The target was PndC, a post-segregation killing protein from Enterobacteriaceae, represented by a sequence that may be only one domain of it. Its site was a mixed surface of helices, strands and loops, approached by a 65-residue minibinder with two helices and a long N-terminal loop.

Target sequence: MTVSSTISVFCRDGVFRTVYCHLHGEPTWNGRILHTNYATGQLAEALVEHGDIRCLGPRCDKSAGHTLQNPVDGVTAYYGRDSGFRMDSEAREYRSFMEAIATESTEEVRFH

Starting binder: QPAPPADLNSEEGKLPVGERIRLRIERIERAARETDDPSFRRWLRRVARANREALREYEREKAAQ

Co-folded model of the target and the binder:
């Protein structure tokens, strides 16, 4: 069983972009990584740019050979960018943080 | 400004949305109390505050329906 989480970023164009993160959703784990490595708006926007995340890491640029099946240590693994096939995994856009958390917390009733 | 993730597990998925959000806020606040890093504590408290404000907005919207 995995602990999952949601990452929501208020972007400079005025929208909240929100992605799912499947693994290690504890604040002491993913929160530490976010605080340490994604502390600026530019870095946070880059983090969510590629959609839903399987595993969050300190870096999010694609390293050579990095895939979901063979992840490079320390590199964020994305369901869309890093899979060998198309997945519906894009970040969701919301006008407010309230809209984002209400919608993502009821994800089982809104899919795809 | 990034907002941190909310924790979710299968048992929490069966609760009302507001209760799930409250449980996530509690986990963030607990992590803030337990860390010995003042910068990380401040960051976690800012995140918890944003989630509490959003929860209040959500509950106001539901009450008006």
């Amino acid at each position: 069983m995995t602990v999952s989480s949601t990452i929501s970023v208020f972007c400079r164009d005025g929208v909240f972009r929100t992605v799912y993160c499947h693994l290690h959703g504890e604040p002491t784990w993913n929160g530490r990584i976010l605080h340490t490595n994604y502390a600026t708006g530019q870095l946070a926007e880059a983090l969510v740019e590629h959609g839903d995340i399987r595993c969050l890491g300190p870096r999010c640029d694609k390293s050579a050979g990095h895939t979901l099946q063979n992840p490079v240590d320390g590199v964020t693994a994305y369901y869309g960018r890093d899979s060998g096939f198309r997945m519906d995994s894009e970040a969701r856009e919301y006008r407010s943080f309230m809209e984002a958390i209400a919608t993502e917390s009821t994800e089982e009733v809104r899919f795809h | 400004q990034p907002a941190p993730p909310a924790d979710l597990n299968s048992e929490e998925g069966k609760l009302p949305v507001g209760e799930r959000i409250r449980l996530r806020i509690e986990r963030i606040e607990r992590a803030a109390r337990e860390t010995d890093d003042p910068s990380f504590r401040r960051w976690l408290r800012r995140v918890a505050r944003a989630n509490r404000e959003a929860l209040r907005e959500y509950e106001r919207e539901k009450a008006a329906q």

All structures and effects described here came from computation rather than measurement, and may not reflect real binding.

At the start, the binder's second helix ran from target G31, R32, L34 and H35 to target F97, M98 and I101, while its first helix lay near target S105. Each candidate was compared with the baseline, the best design so far, and its mutations were kept only if it came out ahead.

The D7S and N51H mutations together boosted predicted affinity for the target. In the binder's loop, D7 had grazed target V3 and S4, while S7 made no lasting contact. On the second helix, H51 rested against target F97 as N51 had. A histidine ring may suit that aromatic neighbor better, but the pose shifted and neither mutation was tested alone. This candidate became the baseline.

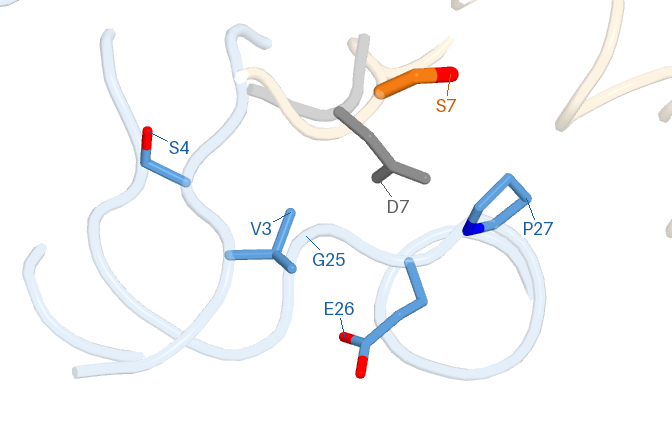
D7S is shown with target V3, S4, G25, E26 and P27, with the old side chain gray, the new one orange and target residues blue. In every panel, a dashed line is a polar contact in that particular model; the discussion ignores those that don't recur across predictions.

The P4L and N9Y substitutions were neutral with respect to predicted affinity. Neither loop position had held a stable contact, and the larger side chains only brushed target Y20 and, for Y9, target T106. Binder R27 met target E107 as the pose moved, but these additions brought no net benefit.

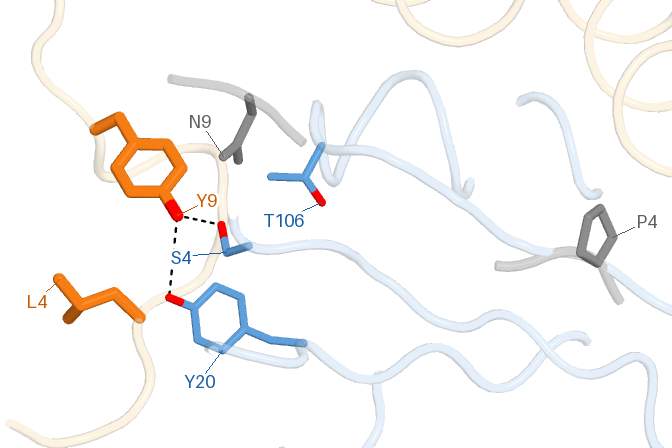
N9Y and P4L are shown with target S4, Y20 and T106, the old binder overlaid on the new pose.

The binder bearing N9H and A50M was predicted to engage the target about as tightly as the baseline did. Loop position 9 remained without a partner. On the second helix, M50 lay against target F97 just as alanine had, so the longer hydrophobic side chain found nothing new despite a change in pose.

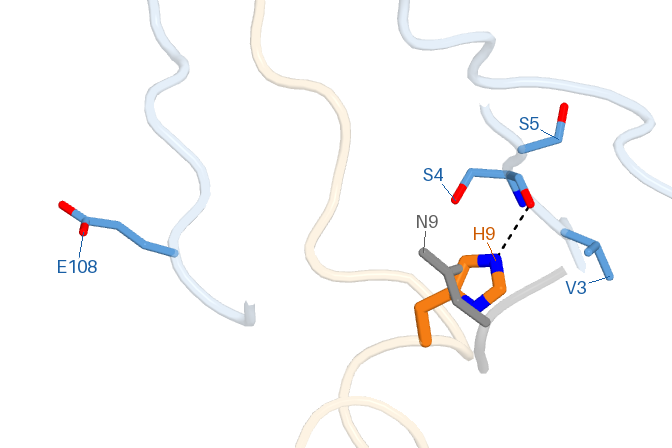
N9H is shown with target V3, S4, S5 and E108.

The R20E and E61Q mutations spared predicted affinity. On the first helix, E20 still touched target S105 but lacked the hydrogen bond that arginine had donated to its backbone. On the second, Q61 kept the contact with target M98. In the shifted pose, binder L8 reached target P27 and binder V17 reached target T106, possibly offsetting the lost bond.

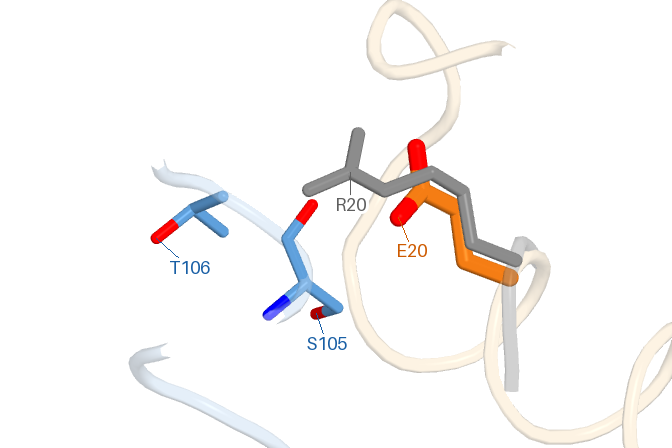
R20E is shown with target S105 and T106.

The R24S and V47N substitutions enhanced predicted affinity. On the second helix, V47 had lacked a regular partner, whereas N47 nestled against target R110 and hydrogen-bonded to its backbone, something a valine side chain cannot do. On the first helix, the shift in pose exchanged R24's faint contacts with target I101 and S105 for S24's faint contacts with target E107 and E108. The new bond was the likeliest explanation, although the mutations came as a pair. Both joined the baseline.

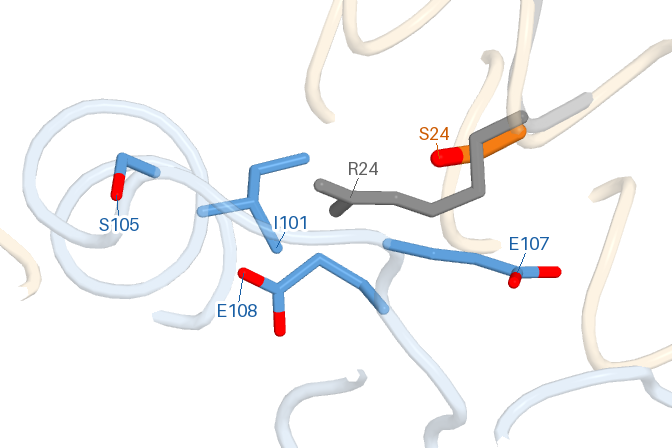
R24S is shown with target I101, S105, E107 and E108.

The binder bearing D37R and F40I was predicted to engage the target far less tightly than the baseline did. D37, in the loop between the helices, had formed a salt bridge with target R32, and arginine put a positive charge there instead. F40, early in the second helix, had covered target G31, R32 and H35, but isoleucine missed G31. Repulsion and poorer packing probably outweighed the new bonds from binder R20 and R27 to target A102 and E108, respectively.

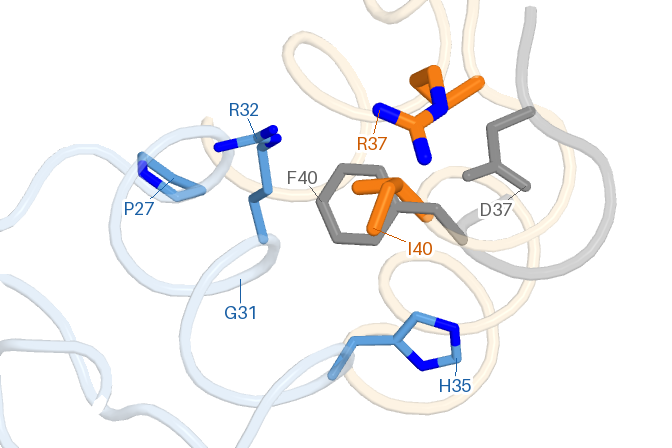
F40I and D37R are shown with target P27, G31, R32 and H35.

The N47W and Y58M mutations severely compromised predicted affinity. W47 kept a hydrogen bond to the backbone of target R110 and added contacts with target P27 and F111. Farther along the helix, however, M58 held target M98 but not A102, and binder A54 left target I101. The bulky tryptophan may have levered the helix away, or the tyrosine ring may have been needed.

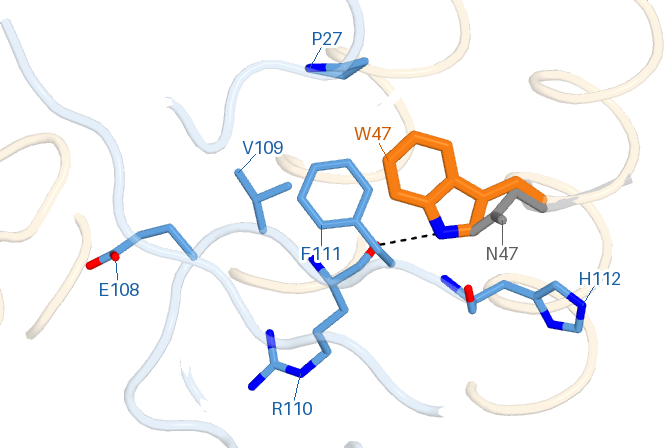
N47W is shown with target P27, E108, V109, R110, F111 and H112.

The A3D and A50K substitutions had little effect on predicted affinity. Loop position 3 skimmed target Y79 before and after. K50 stayed against target F97, which its hydrocarbon stem could accommodate, but lost alanine's contact with the positively charged target R110.

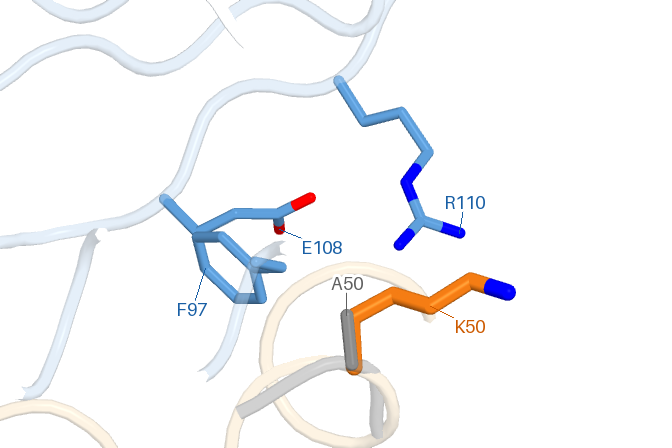
A50K is shown with target F97, E108 and R110.

The binder bearing I28A and F40T was expected to hold the target much more weakly than the baseline did. T40 abandoned target G31, R32 and H35 for Y79, while position 28 on the first helix drifted from the fringe of target P27 and E108 to that of M87. The bonds from binder D37 to target R32 and binder S39 to target H35 vanished, as did binder A54's contact with target I101. Such widespread change suggested that the smaller side chains could not keep the binder seated.

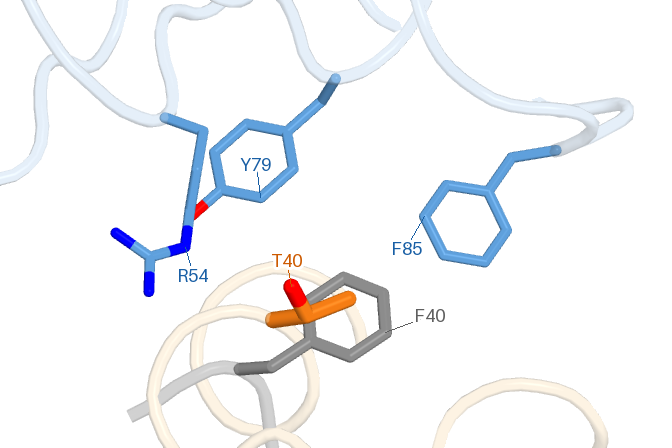
F40T is shown with target R54, Y79 and F85, the old binder overlaid on the new pose.

The P5E and I28F mutations left predicted affinity about the same. In the loop, E5 gave up proline's contacts with target Y20 and Y79. F28 settled against target P27 and V109, nonpolar partners suited to its ring, where isoleucine had made only glancing contacts. Gain and loss may have cancelled in the altered pose.

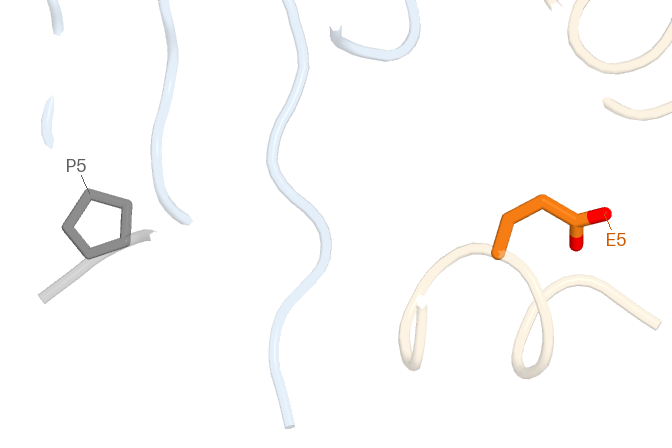
P5E is shown with the old binder overlaid on the new pose and no target residue near enough to draw.

The P5L and I28V substitutions were neutral for predicted affinity. L5 also lost target Y20 and Y79, and V28 only grazed target P27. Binder R27 gained a salt bridge to target E108, which may have compensated, but a second harmless replacement suggested that P5 contributed little.

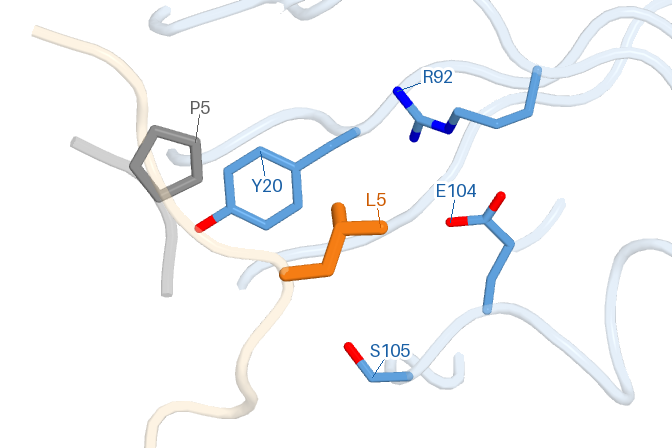
P5L is shown with target Y20, R92, E104 and S105.

The binder bearing L8N and R27M was predicted to bind about as tightly as the baseline did. Loop position 8 had no consistent partner in either form. On the first helix, M27 preserved the packing against target P27 but lost target E107, salt bridge included. That charge pair therefore seemed dispensable, though the pose also moved.

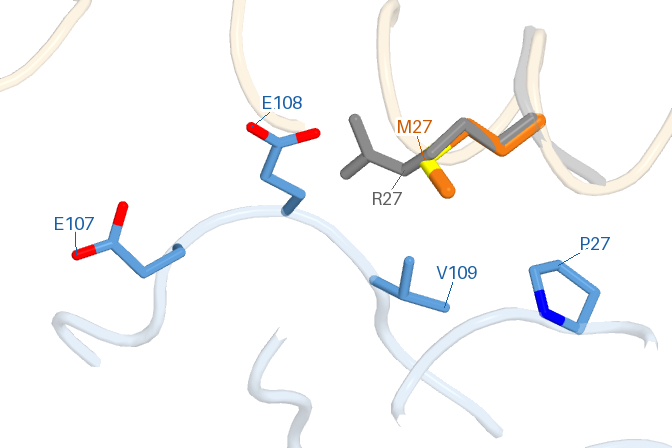
R27M is shown with target P27, E107, E108 and V109.

The S39E and F40A mutations sharply lowered predicted affinity. Serine's hydrogen bond to target H35 disappeared, as did the ring's packing over target G31, R32 and H35, leaving both new residues only brushing H35. Binder A31 and L44 moved against target P27, evidently too little to replace what the second helix had lost.

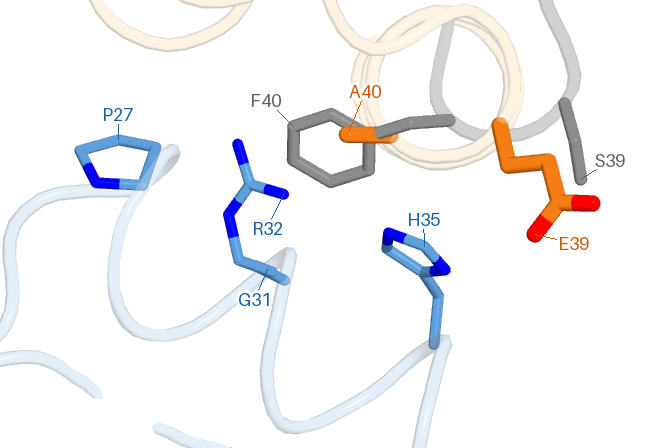
F40A and S39E are shown with target P27, G31, R32 and H35.

The A50D and E57I substitutions made little difference to predicted affinity. D50 kept target F97 and traded its contact with target R110 for a hydrogen bond to target H112. I57 lay on target M98 as glutamate had, and binder S24 gained a hydrogen bond to the backbone of target E108. The new bonds may have done little more than replace bonds to water.

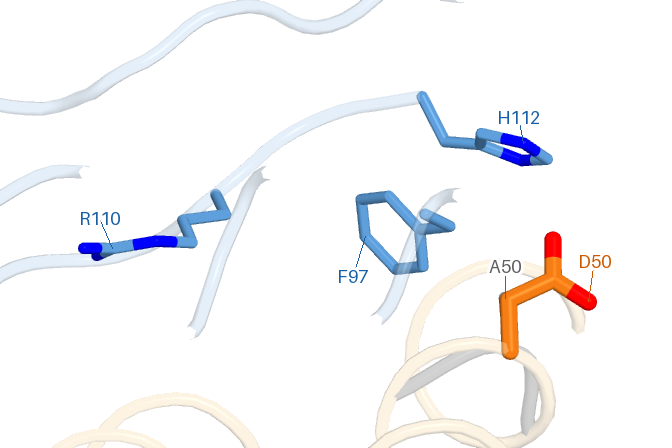
A50D is shown with target F97, R110 and H112.

The binder bearing P2G and S24K was predicted to engage the target less tightly than the baseline did. P2 had rested on target R54 and L68, contacts that glycine lost, perhaps also loosening the loop. K24 found no stable partner in the shifted pose, although serine had been near the acidic target E107 and E108. Either mutation could have been responsible.

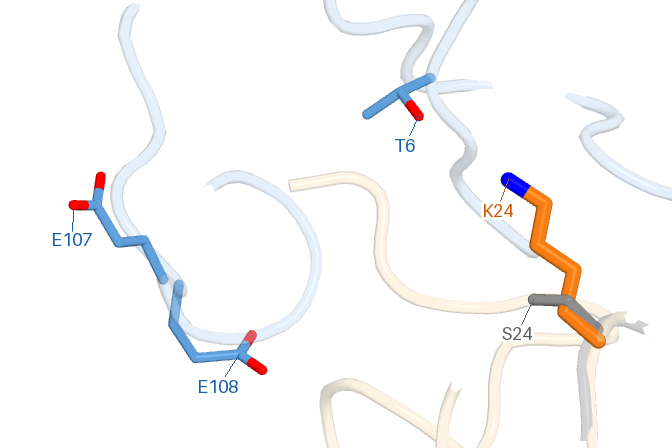
S24K is shown with target T6, E107 and E108.

The R27H and I28K mutations greatly compromised predicted affinity. H27 kept target P27 but lost the salt bridge to target E107. K28 formed a salt bridge with target E108 and a hydrogen bond to the backbone of target V109, yet pressed against target P27 and the like-charged R110. Since R27M had been tolerated without the E107 bridge, the confined lysine was the stronger suspect.

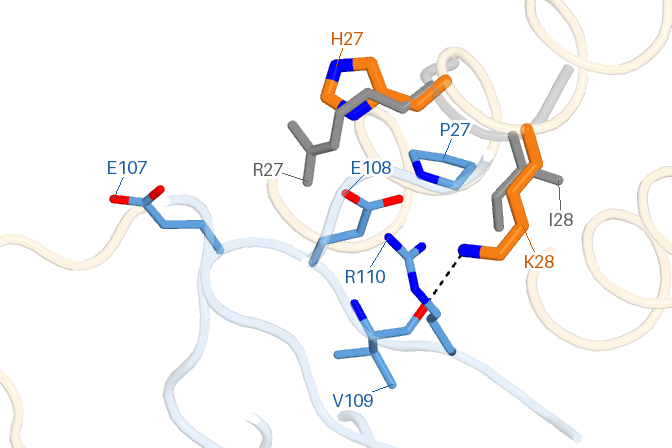
I28K and R27H are shown with target P27, E107, E108, V109 and R110.

The P2K and F40K substitutions drastically reduced predicted affinity. No reliable pose emerged, so the new contacts could not be read. P2 had lain on target R54 and L68, and F40 on target G31, R32 and H35. Each lysine thus replaced a nonpolar ring beside a target arginine, making repulsion and lost packing plausible causes.

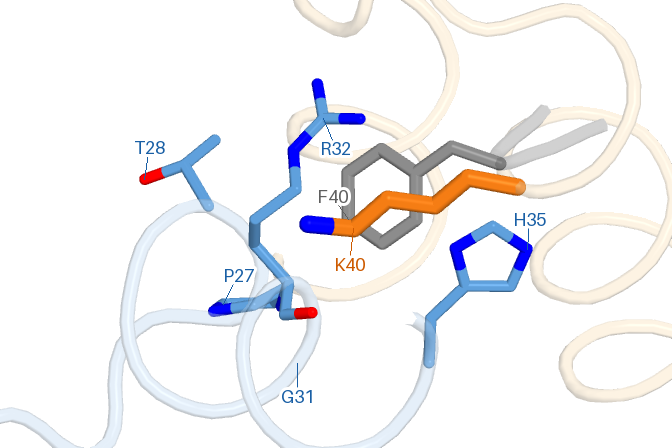
F40K is shown with target P27, T28, G31, R32 and H35, the variant overlaid on the baseline's pose.

The binder bearing L44M and H51Y was expected to bind more weakly than the baseline did. On the second helix, position 44 still only skimmed target P27. Y51 kept target F97 but exchanged target E108 for I101 as the pose shifted. The larger ring may have fitted less well, though these contacts did not clearly explain the decline.

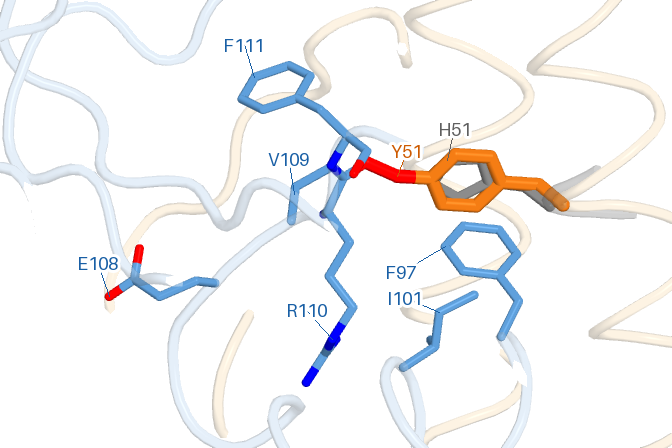
H51Y is shown with target F97, I101, E108, V109, R110 and F111.

The best design overall carried D7S, R24S, V47N and N51H. It was predicted to bind more tightly than the starting binder, with a confidently modelled interface.

Final binder: QPAPPASLNSEEGKLPVGERIRLSIERIERAARETDDPSFRRWLRRNARAHREALREYEREKAAQ

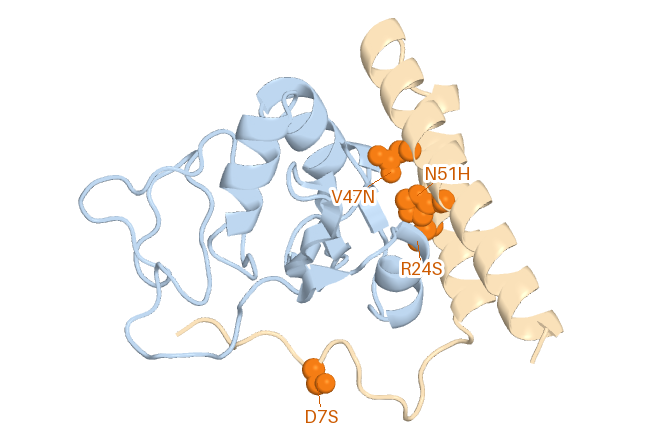
The whole final complex is shown with the target pale blue, the binder pale orange and the mutated side chains as orange spheres.

The predictions favored an interface carried mainly by the binder's second helix. At one end, they favored aromatic F40 over target G31, R32 and H35, supported by acidic D37 opposite target R32 and small, polar S39 bonded to target H35. Every candidate that replaced F40 fared far worse, although each carried another mutation. Binder W43, never varied, covered target G31, L34, H35, V109 and F111.

Farther along, the predictions favored a compact hydrogen-bonding N47 at the backbone of target R110, a modestly sized H51 between target F97 and E108, and A54 and Y58 against the nonpolar patch of target M98, I101 and A102. Binder positions 5, 50 and 57 accepted quite different side chains, and position 28 accepted hydrophobic ones from valine to phenylalanine. With the caution that mutations always came in pairs, the predictions argued against positive charge beside target R32 or R110, extra bulk at binder positions 47 and 51, and the loss of binder P2 or, above all, F40.